# Side-chain swaps in a minibinder against a Pseudomonadota S1 peptidase

The starting design is a 64-residue minibinder, modelled with several of its strands and their connecting loops lying against a largely loop-built surface of its target, a peptidase S1 domain-containing protein from Pseudomonadota.

Target sequence: MIVTRRRFAAAALLLAAAPRPADAVIVLDSTWRAEGGFRAHLALADQPQFASVIALSSDDGQVWGSASGTWIGNVRGRARILTAAHVFNRGGAADDYVYRAPDGTAMQGTDLVFHPLYNWNNAERTGYDFAIVQLDGPIEDGGAPPVLYGDNREDGQRIVMVGWGSRGIGSVGQKPKYYIEPGKAAATNKIDEIMDAVHPVPKSGDAGNWLGVTLRRESEGAERLDGILGSGDSGGSAWLRTQGGGWAICGVNANGNGDTYGSQSWFARVSGVRDWLTATVPGLRFVT

Starting binder: MYSIGEFEYNGKKYRLKVKHKLSPKSDLKVPVEVDGKRFVLLKLKDEFYLVVPNSEEVIKVYLE

Folding the sequences together gives this model.
């Protein structure tokens, strides 16, 4: 009858269609050994506020996580994905990738806008590593659209970085033997650097375009789930807790200088491009 | 388009041509079949590998 058919079909499809993704971020050896590999970082990424962090595929959805992105809302029935400009070529198009909706559906990109100040000749130095992709339909059942951090007090705050990239441990970095499918993971860290657009530059306090973290050992003050970005995490997002206790996107996963202890990762600073984001994606909400 | 130089698998030699024009700037993760087995062509640290997901099976490969 109707109720039995609805219940059976919905439950069976959801369970069968959504194996948990695994991978992304470079993590502590101690946590990796104590907690069954990357399992705790997979569980962190599985928290409902991070449902909006999605994978991109450069091969029509046969393999996910060549890059990452974050759904930030629907405008007139079409999803908007915040990602990094550098995951595209100069002159690239939205259909260079397909996009994994939270329910696992592969979606098509129909439009692509880069931040106008992103410098294709000096990508690592200028910041503004942002792109917005419009998809061919809405994203639904990904939870509420995320809010974005609109203040300039990121320095010293703890974040969660989320992506679909490659795995590693701090002692050895990324290795091919750590590859698993599917792969969405998260790690924590503390922002210890805000930088101007010119890399490397002196820290500028609350005026810079980049947010930075460093992979430290536990003996150096790292927390259990600390990490840095791996390959393919680019375009995903960094999140902080707001004063109201919710979560807000503070950065786009963008860059790094290595994959072992002492290496740094950098995020394109969302608060520094609020006007562009608001002009590009109507209806965004910013919090402090 | 990626051309993978000669490599060995199960005592046989292979070469691959991998269609991948959509975005050369991202990390590479592309399915490849060798002798009926699924691998993923993976780029890490400017090196290329054929990996079997959820396995330690890895073949290092090179672009031509």
């Amino acid at each position: 009858m109707i109720v039995t058919r609805r219940r059976f079909a919905a439950a069976a499809l959801l369970l069968a269609a959504a194996p948990r993704p695994a991978d992304a971020v470079i993590v502590l050896d101690s946590t990796w050994r104590a907690e069954g590999g990357f399992r705790a970082h997979l569980a962190l990424a599985d928290q409902p506020q991070f449902a909006s962090v999605i994978a991109l595929s450069s091969d029509d959805g046969q393999v996910w996580g060549s890059a990452s992105g974050t759904w930030i809302g629907n405008v007139r029935g079409r999803a908007r994905i915040l990602t990094a400009a550098h995951v595209f070529n100069r002159g690239g198009a939205a259909d260079d990738y397909v996009y994994r909706a939270p329910d696992g559906t592969a979606m098509q990109g129909t439009d692509l806008v880069f931040h106008p100040l992103y410098n294709w000749n000096n990508a690592e130095r200028t910041g503004y590593d942002f792109a917005i992709v419009q998809l061919d339909g809405p994203i639904e059942d990904g939870g509420a659209p995320p809010v974005l951090y609109g203040d300039n007090r990121e320095d010293g705050q703890r974040i969660v970085m989320v992506g679909w990239g490659s795995r590693g441990i701090g002692s050895v970095g990324q290795k091919p033997k750590y590859y698993i499918e599917p792969g969405k993971a998260a790690a924590t860290n503390k922002i210890d650097e805000i930088m101007d657009a010119v890399h490397p530059v002196p820290k500028s306090g609350d005026a810079g375009n980049w947010l930075g973290v460093t992979l430290r050992r536990e003996s150096e003050g790292a927390e259990r789930l600390d990490g840095i970005l791996g390959s393919g995490d680019s375009g995903g997002s960094a999140w902080l807790r707001t004063q109201g206790g919710g979560w807000a996107i503070c950065g786009v996963n963008a860059n790094g200088n290595g994959d072992t202890y002492g290496s740094q990762s950098w995020f394109a600073r969302v608060s520094g491009v609020r006007d562009w984001l608001t002009a590009t994606v109507p209806g965004l909400r910013f919090v402090t | 388009m990626y051309s993978i130089g000669e490599f060995e698998y199960n005592g046989k030699k292979y070469r691959l041509k991998v269609k991948h024009k959509l975005s050369p700037k991202s990390d590479l993760k592309v399915p490849v079949e060798v002798d009926g087995k699924r691998f993923v062509l993976l780029k890490l640290k400017d090196e290329f590998y054929l990996v079997v997901p959820n396995s330690e099976e890895v073949i290092k490969v090179y672009l031509e």

Nothing here is measured in the lab: all structures and binding effects are computational predictions.

Binder V40, L42, L44, Y49, V51 and V58 form a mostly nonpolar face over target P176, Y179 and their neighbors. Binder R38 and K45 make salt bridges with target E181 and D259, while the binder stretch from H20 to P31 runs past target S58, G65 and Y97. Each round starts from the baseline, meaning the best design so far, and all swaps are in the binder.

## Round 1: V40->M

Binder V40 sits on a strand, resting against target V63 and Y179. Putting methionine there is computed to be unfavorable, and the baseline stays.

No reliable binding arrangement emerges, so there are no new contacts to read. Plausibly, compact valine fits a space that a longer, more flexible side chain does not.

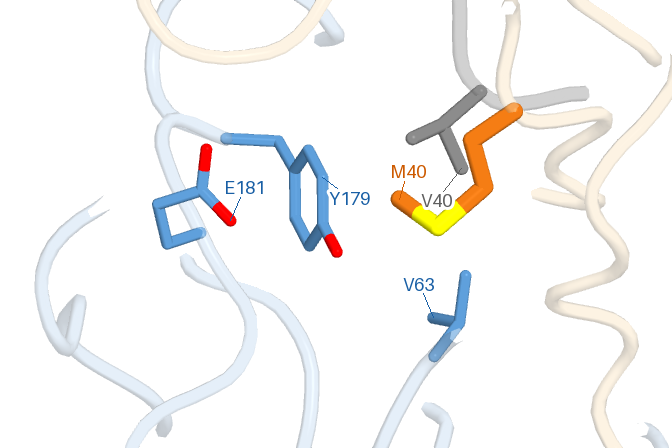
V40->M near target V63, Y179 and E181, with the old side chain gray, the new one orange and target residues blue. Throughout, dashed lines are the polar contacts of just the one model drawn; the text follows the consensus of the predictions, so the two can differ.

## Round 2: L42->I and L44->K

These leucines share a strand, with L42 against target P176 and Y179, and L44 against target Q174, K175 and P176. The pair of swaps is computed to be strongly unfavorable and is dropped.

Again the binder's placement is too uncertain to interpret. Lysine would bring positive charge close to target K175, and isoleucine branches nearer the backbone than leucine. Either could disturb the patch, but this round cannot separate them.

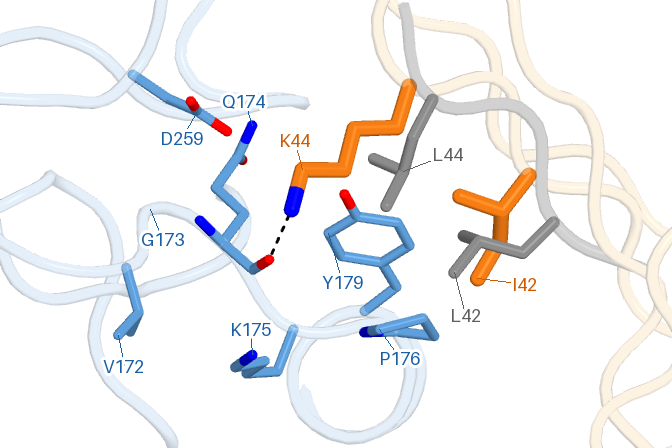
L42->I and L44->K beside target Q174, K175, P176 and Y179.

## Round 3: E6->R and L22->N

Binder E6, on the first strand, has no lasting target contact, while loop residue L22 leans on target S58 and D96. Together the swaps are computed to be favorable, giving a new baseline.

R6 also makes no persistent contact, and N22 hydrogen-bonds through its backbone to target N89. The binder repositions: its K25 gains target H86 and a salt bridge with E124, its D27 reaches target S66, and its H20 loses target S58. A polar residue may suit these polar surroundings better than leucine, though neither swap can be credited alone.

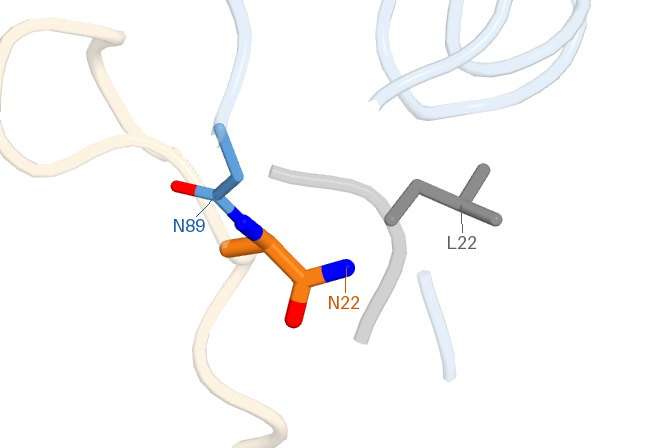
L22->N near target N89, with the old binder overlaid on the new pose.

## Round 4: K29->R

Strand residue K29 lies along target V63, G65 and Y179 and hydrogen-bonds to the G65 backbone. With arginine, the computed result is essentially unchanged, so lysine stays.

R29 keeps those contacts in a shifted pose and adds a hydrogen bond to target S166. Both residues offer a long stem and a positive, hydrogen-bonding tip, which may be all this position needs.

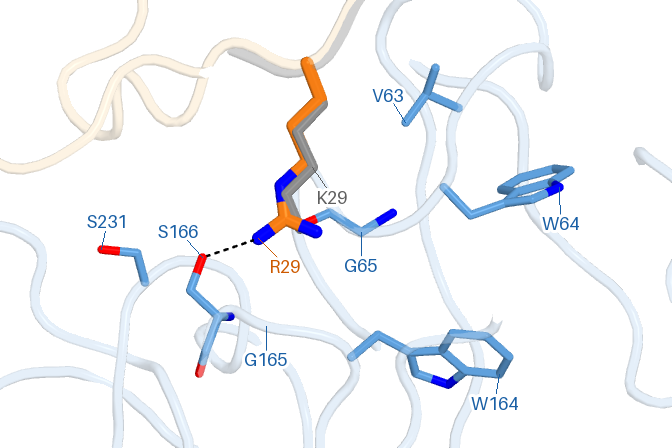
K29->R among target V63, G65, W164 and S166.

## Round 5: Y49->W

Binder Y49, on a strand, contacts target P176. Tryptophan is computed to be about neutral and is not adopted.

W49 still meets only that proline, while the binder moves and its K25 loses the salt bridge to target E124. The larger ring apparently finds nothing extra to cover.

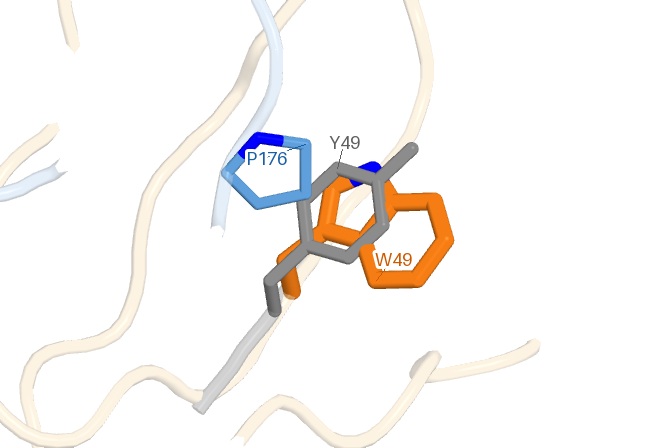
Y49->W next to target P176.

## Round 6: N54->L

Loop residue N54 makes a backbone-to-backbone hydrogen bond with target Y179, touches I180 and hydrogen-bonds to the backbone of E181. Leucine here is computed to be unfavorable by a wide margin, and asparagine is retained.

L54 only grazes target A17 and I180. The pose changes, costing binder S26, R38 and E56 their links to target Y97, E181 and K177, respectively. Leucine is similar in size but has no side-chain amide, so the likely lesson is that hydrogen bonding anchors this loop.

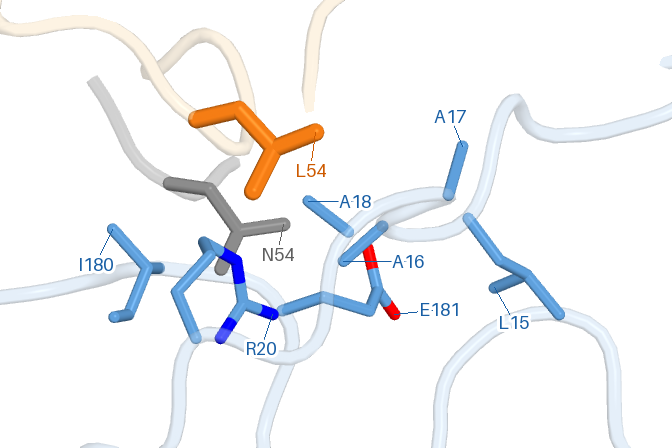
N54->L with target A17, I180 and E181.

## Round 7: P31->A

In the baseline, strand residue P31 sits against target Q62 and V63. The move to alanine is computed to be favorable and is carried forward.

A31 makes a backbone hydrogen bond to target D59, and binder K29 gains contact with target S66. Proline has no backbone NH, so replacing it probably frees a donor where the target offers an acceptor.

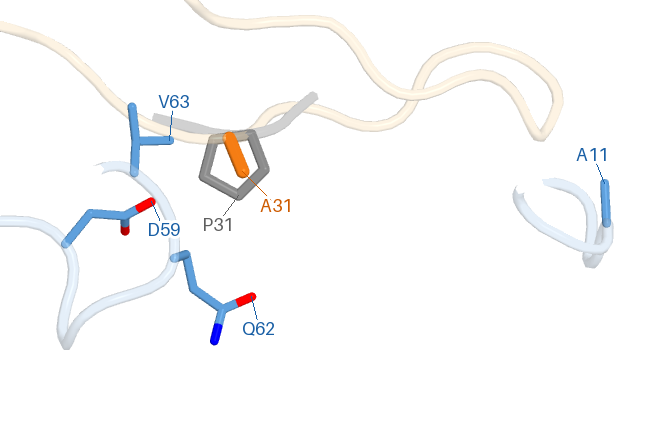
P31->A near target D59, Q62 and V63.

## Round 8: N22->H

The backbone of binder N22 is hydrogen-bonded to target N89. Histidine makes no appreciable computed difference, leaving the baseline as it is.

H22 merely brushes target N89 and D96. Since the hydrogen bond disappears at no evident cost, it is unlikely to explain the gain in round 3 by itself.

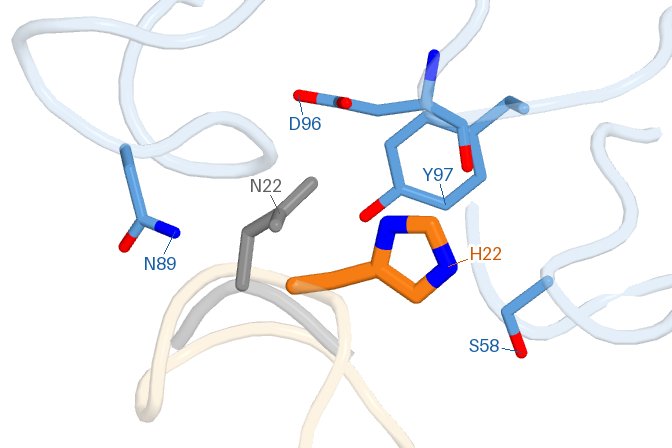
N22->H with target S58, N89, D96 and Y97.

## Round 9: D27->T and E33->K

Loop residue D27 touches target S66 and S231 and hydrogen-bonds to the G232 backbone. Strand residue E33 only skims target V3 and F8. This combination is computed to be favorable, and both swaps enter the baseline.

T27 rests on target S66, hydrogen-bonds to it through the binder backbone, and also hydrogen-bonds to target Y97. Binder P24 gains target F88 and N89, while K33 has no lasting partner. Threonine's small, neutral, polar side chain may help seat the loop, but a contribution from the charge reversal at 33 cannot be excluded.

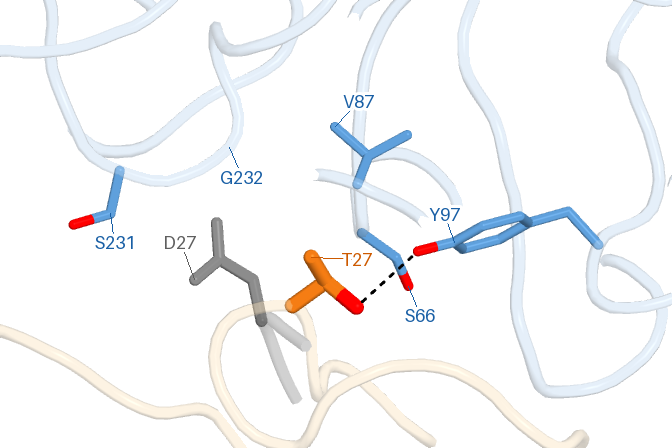
D27->T among target S66, V87, Y97, S231 and G232.

## Round 10: L44->F

Binder L44 covers target Q174, K175 and P176. Phenylalanine is computed to be unfavorable, so leucine remains.

F44 keeps all of these and reaches target S166, but the binder shifts and its A31 loses contact with target Q62. The rigid ring may gain its extra surface at the expense of the fit elsewhere.

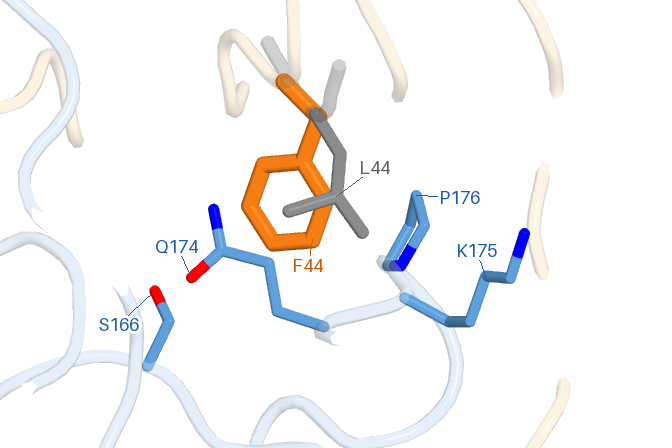
L44->F beside target S166, Q174, K175 and P176, with the old binder overlaid on the new pose.

## Round 11: S23->D and V51->M

Loop residue S23 touches target Y97, and strand residue V51 lies on target P176 and Y179. The computed effect of the two swaps is unfavorable, and neither is kept.

D23 has no stable contact, while M51 retains valine's partners. In the altered pose, binder K29, L42 and K45 gain contacts, but binder K21 comes off target S58, T27 loses its backbone bond to target S66, and P53 leaves target Y179. Repulsion between D23 and target D96 is one possible cause, and methionine's extra length is another.

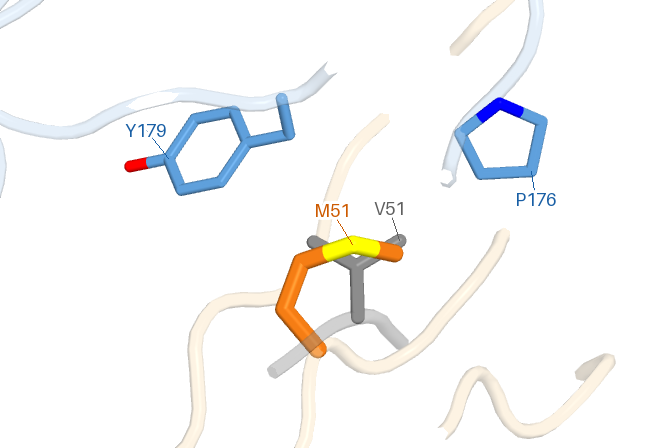
V51->M against target P176 and Y179.

## Round 12: S23->T

This time binder S23, with its contact to target Y97, changes alone. Threonine is computed to be favorable and joins the baseline.

T23 touches target S58 and D96 as well as Y97. Its added methyl group probably fills a small gap while leaving the residue polar and uncharged.

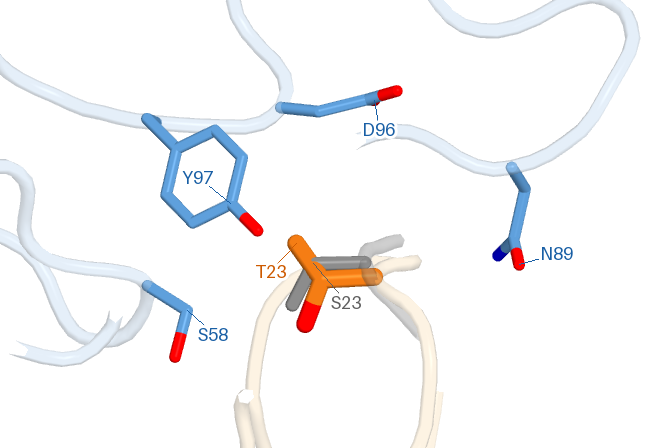
S23->T among target S58, N89, D96 and Y97.

## Round 13: A31->S

Binder A31 touches target Q62 and hydrogen-bonds through its backbone to target D59. Serine is computed to be unfavorable, so alanine holds its place.

S31 makes the same contacts in a shifted pose, so they do not explain the loss. Perhaps the hydroxyl gives up water without finding a partner, which would mean a free backbone NH is only part of the requirement.

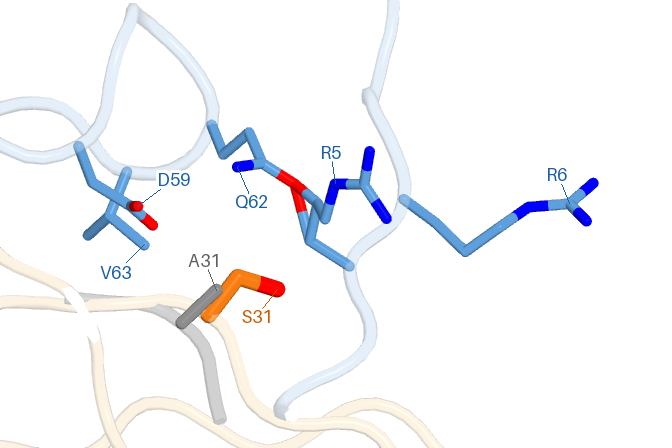
A31->S near target D59, Q62 and V63.

## Round 14: Y49->W

Binder Y49 still rests on target P176, but the baseline has changed since round 5. In this setting tryptophan is computed to be unfavorable and is set aside.

W49 again contacts only P176. As the binder moves, its S26 and T27 gain contacts with target Y97, S66 and S231, but its K21 loses both its hold on target S58 and its salt bridge to D60. Those distant losses may account for the result, and they suggest why a swap's effect can depend on the rest of the design.

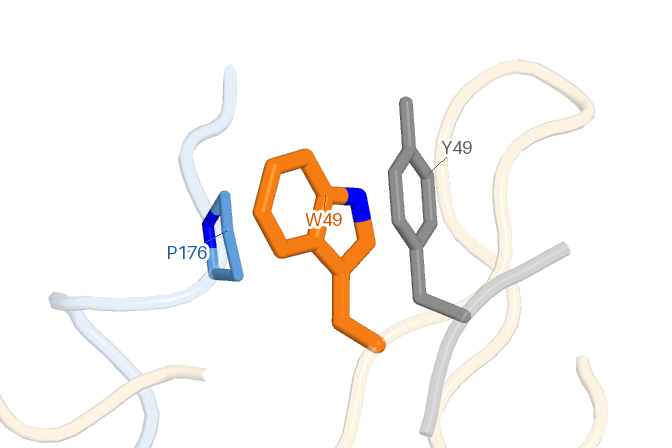
Y49->W alongside target P176.

## What the predictions favor for this target

The best design is the one from round 12, carrying E6->R, L22->N, S23->T, D27->T, P31->A and E33->K. Its predicted binding is far better than the starting design's, and its modelled interface is well defined.

Final binder: MYSIGRFEYNGKKYRLKVKHKNTPKSTLKVAVKVDGKRFVLLKLKDEFYLVVPNSEEVIKVYLE

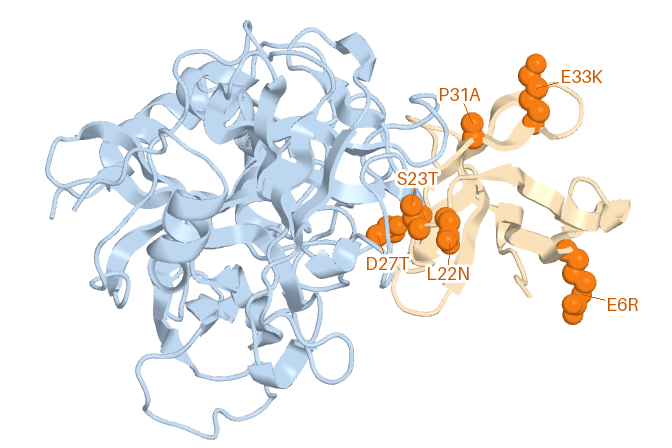
The whole final complex, with the target pale blue, the binder pale orange and side chains that differ from the start as orange spheres.

Around target V63, P176 and Y179, the predictions favor keeping the binder's nonpolar face: V40, L42, L44, Y49 and V51, flanked by P53 and V58. Larger side chains at 40, 44 and 49 bring no benefit, even when they add contact. The evidence at 42 and 51 is weaker because those positions change only in paired swaps.

Polar anchors surround that face. Binder N54 bonds to the target backbone at Y179 and E181, and replacing it with leucine carries a large predicted cost. Position 29 accepts lysine or arginine beside target G65. Binder K21, R38 and K45 pair with target D60, E181 and D259, although none is tested directly.

Along target S58, D59, S66 and Y97, the predictions favor small, uncharged residues: threonine at binder 23, probably threonine at 27, and alanine over proline or serine at 31. Position 22 tolerates asparagine or histidine. Avoid extra bulk on the nonpolar face and loss of the amide at 54, and be cautious about placing like charges beside target D96 or K175.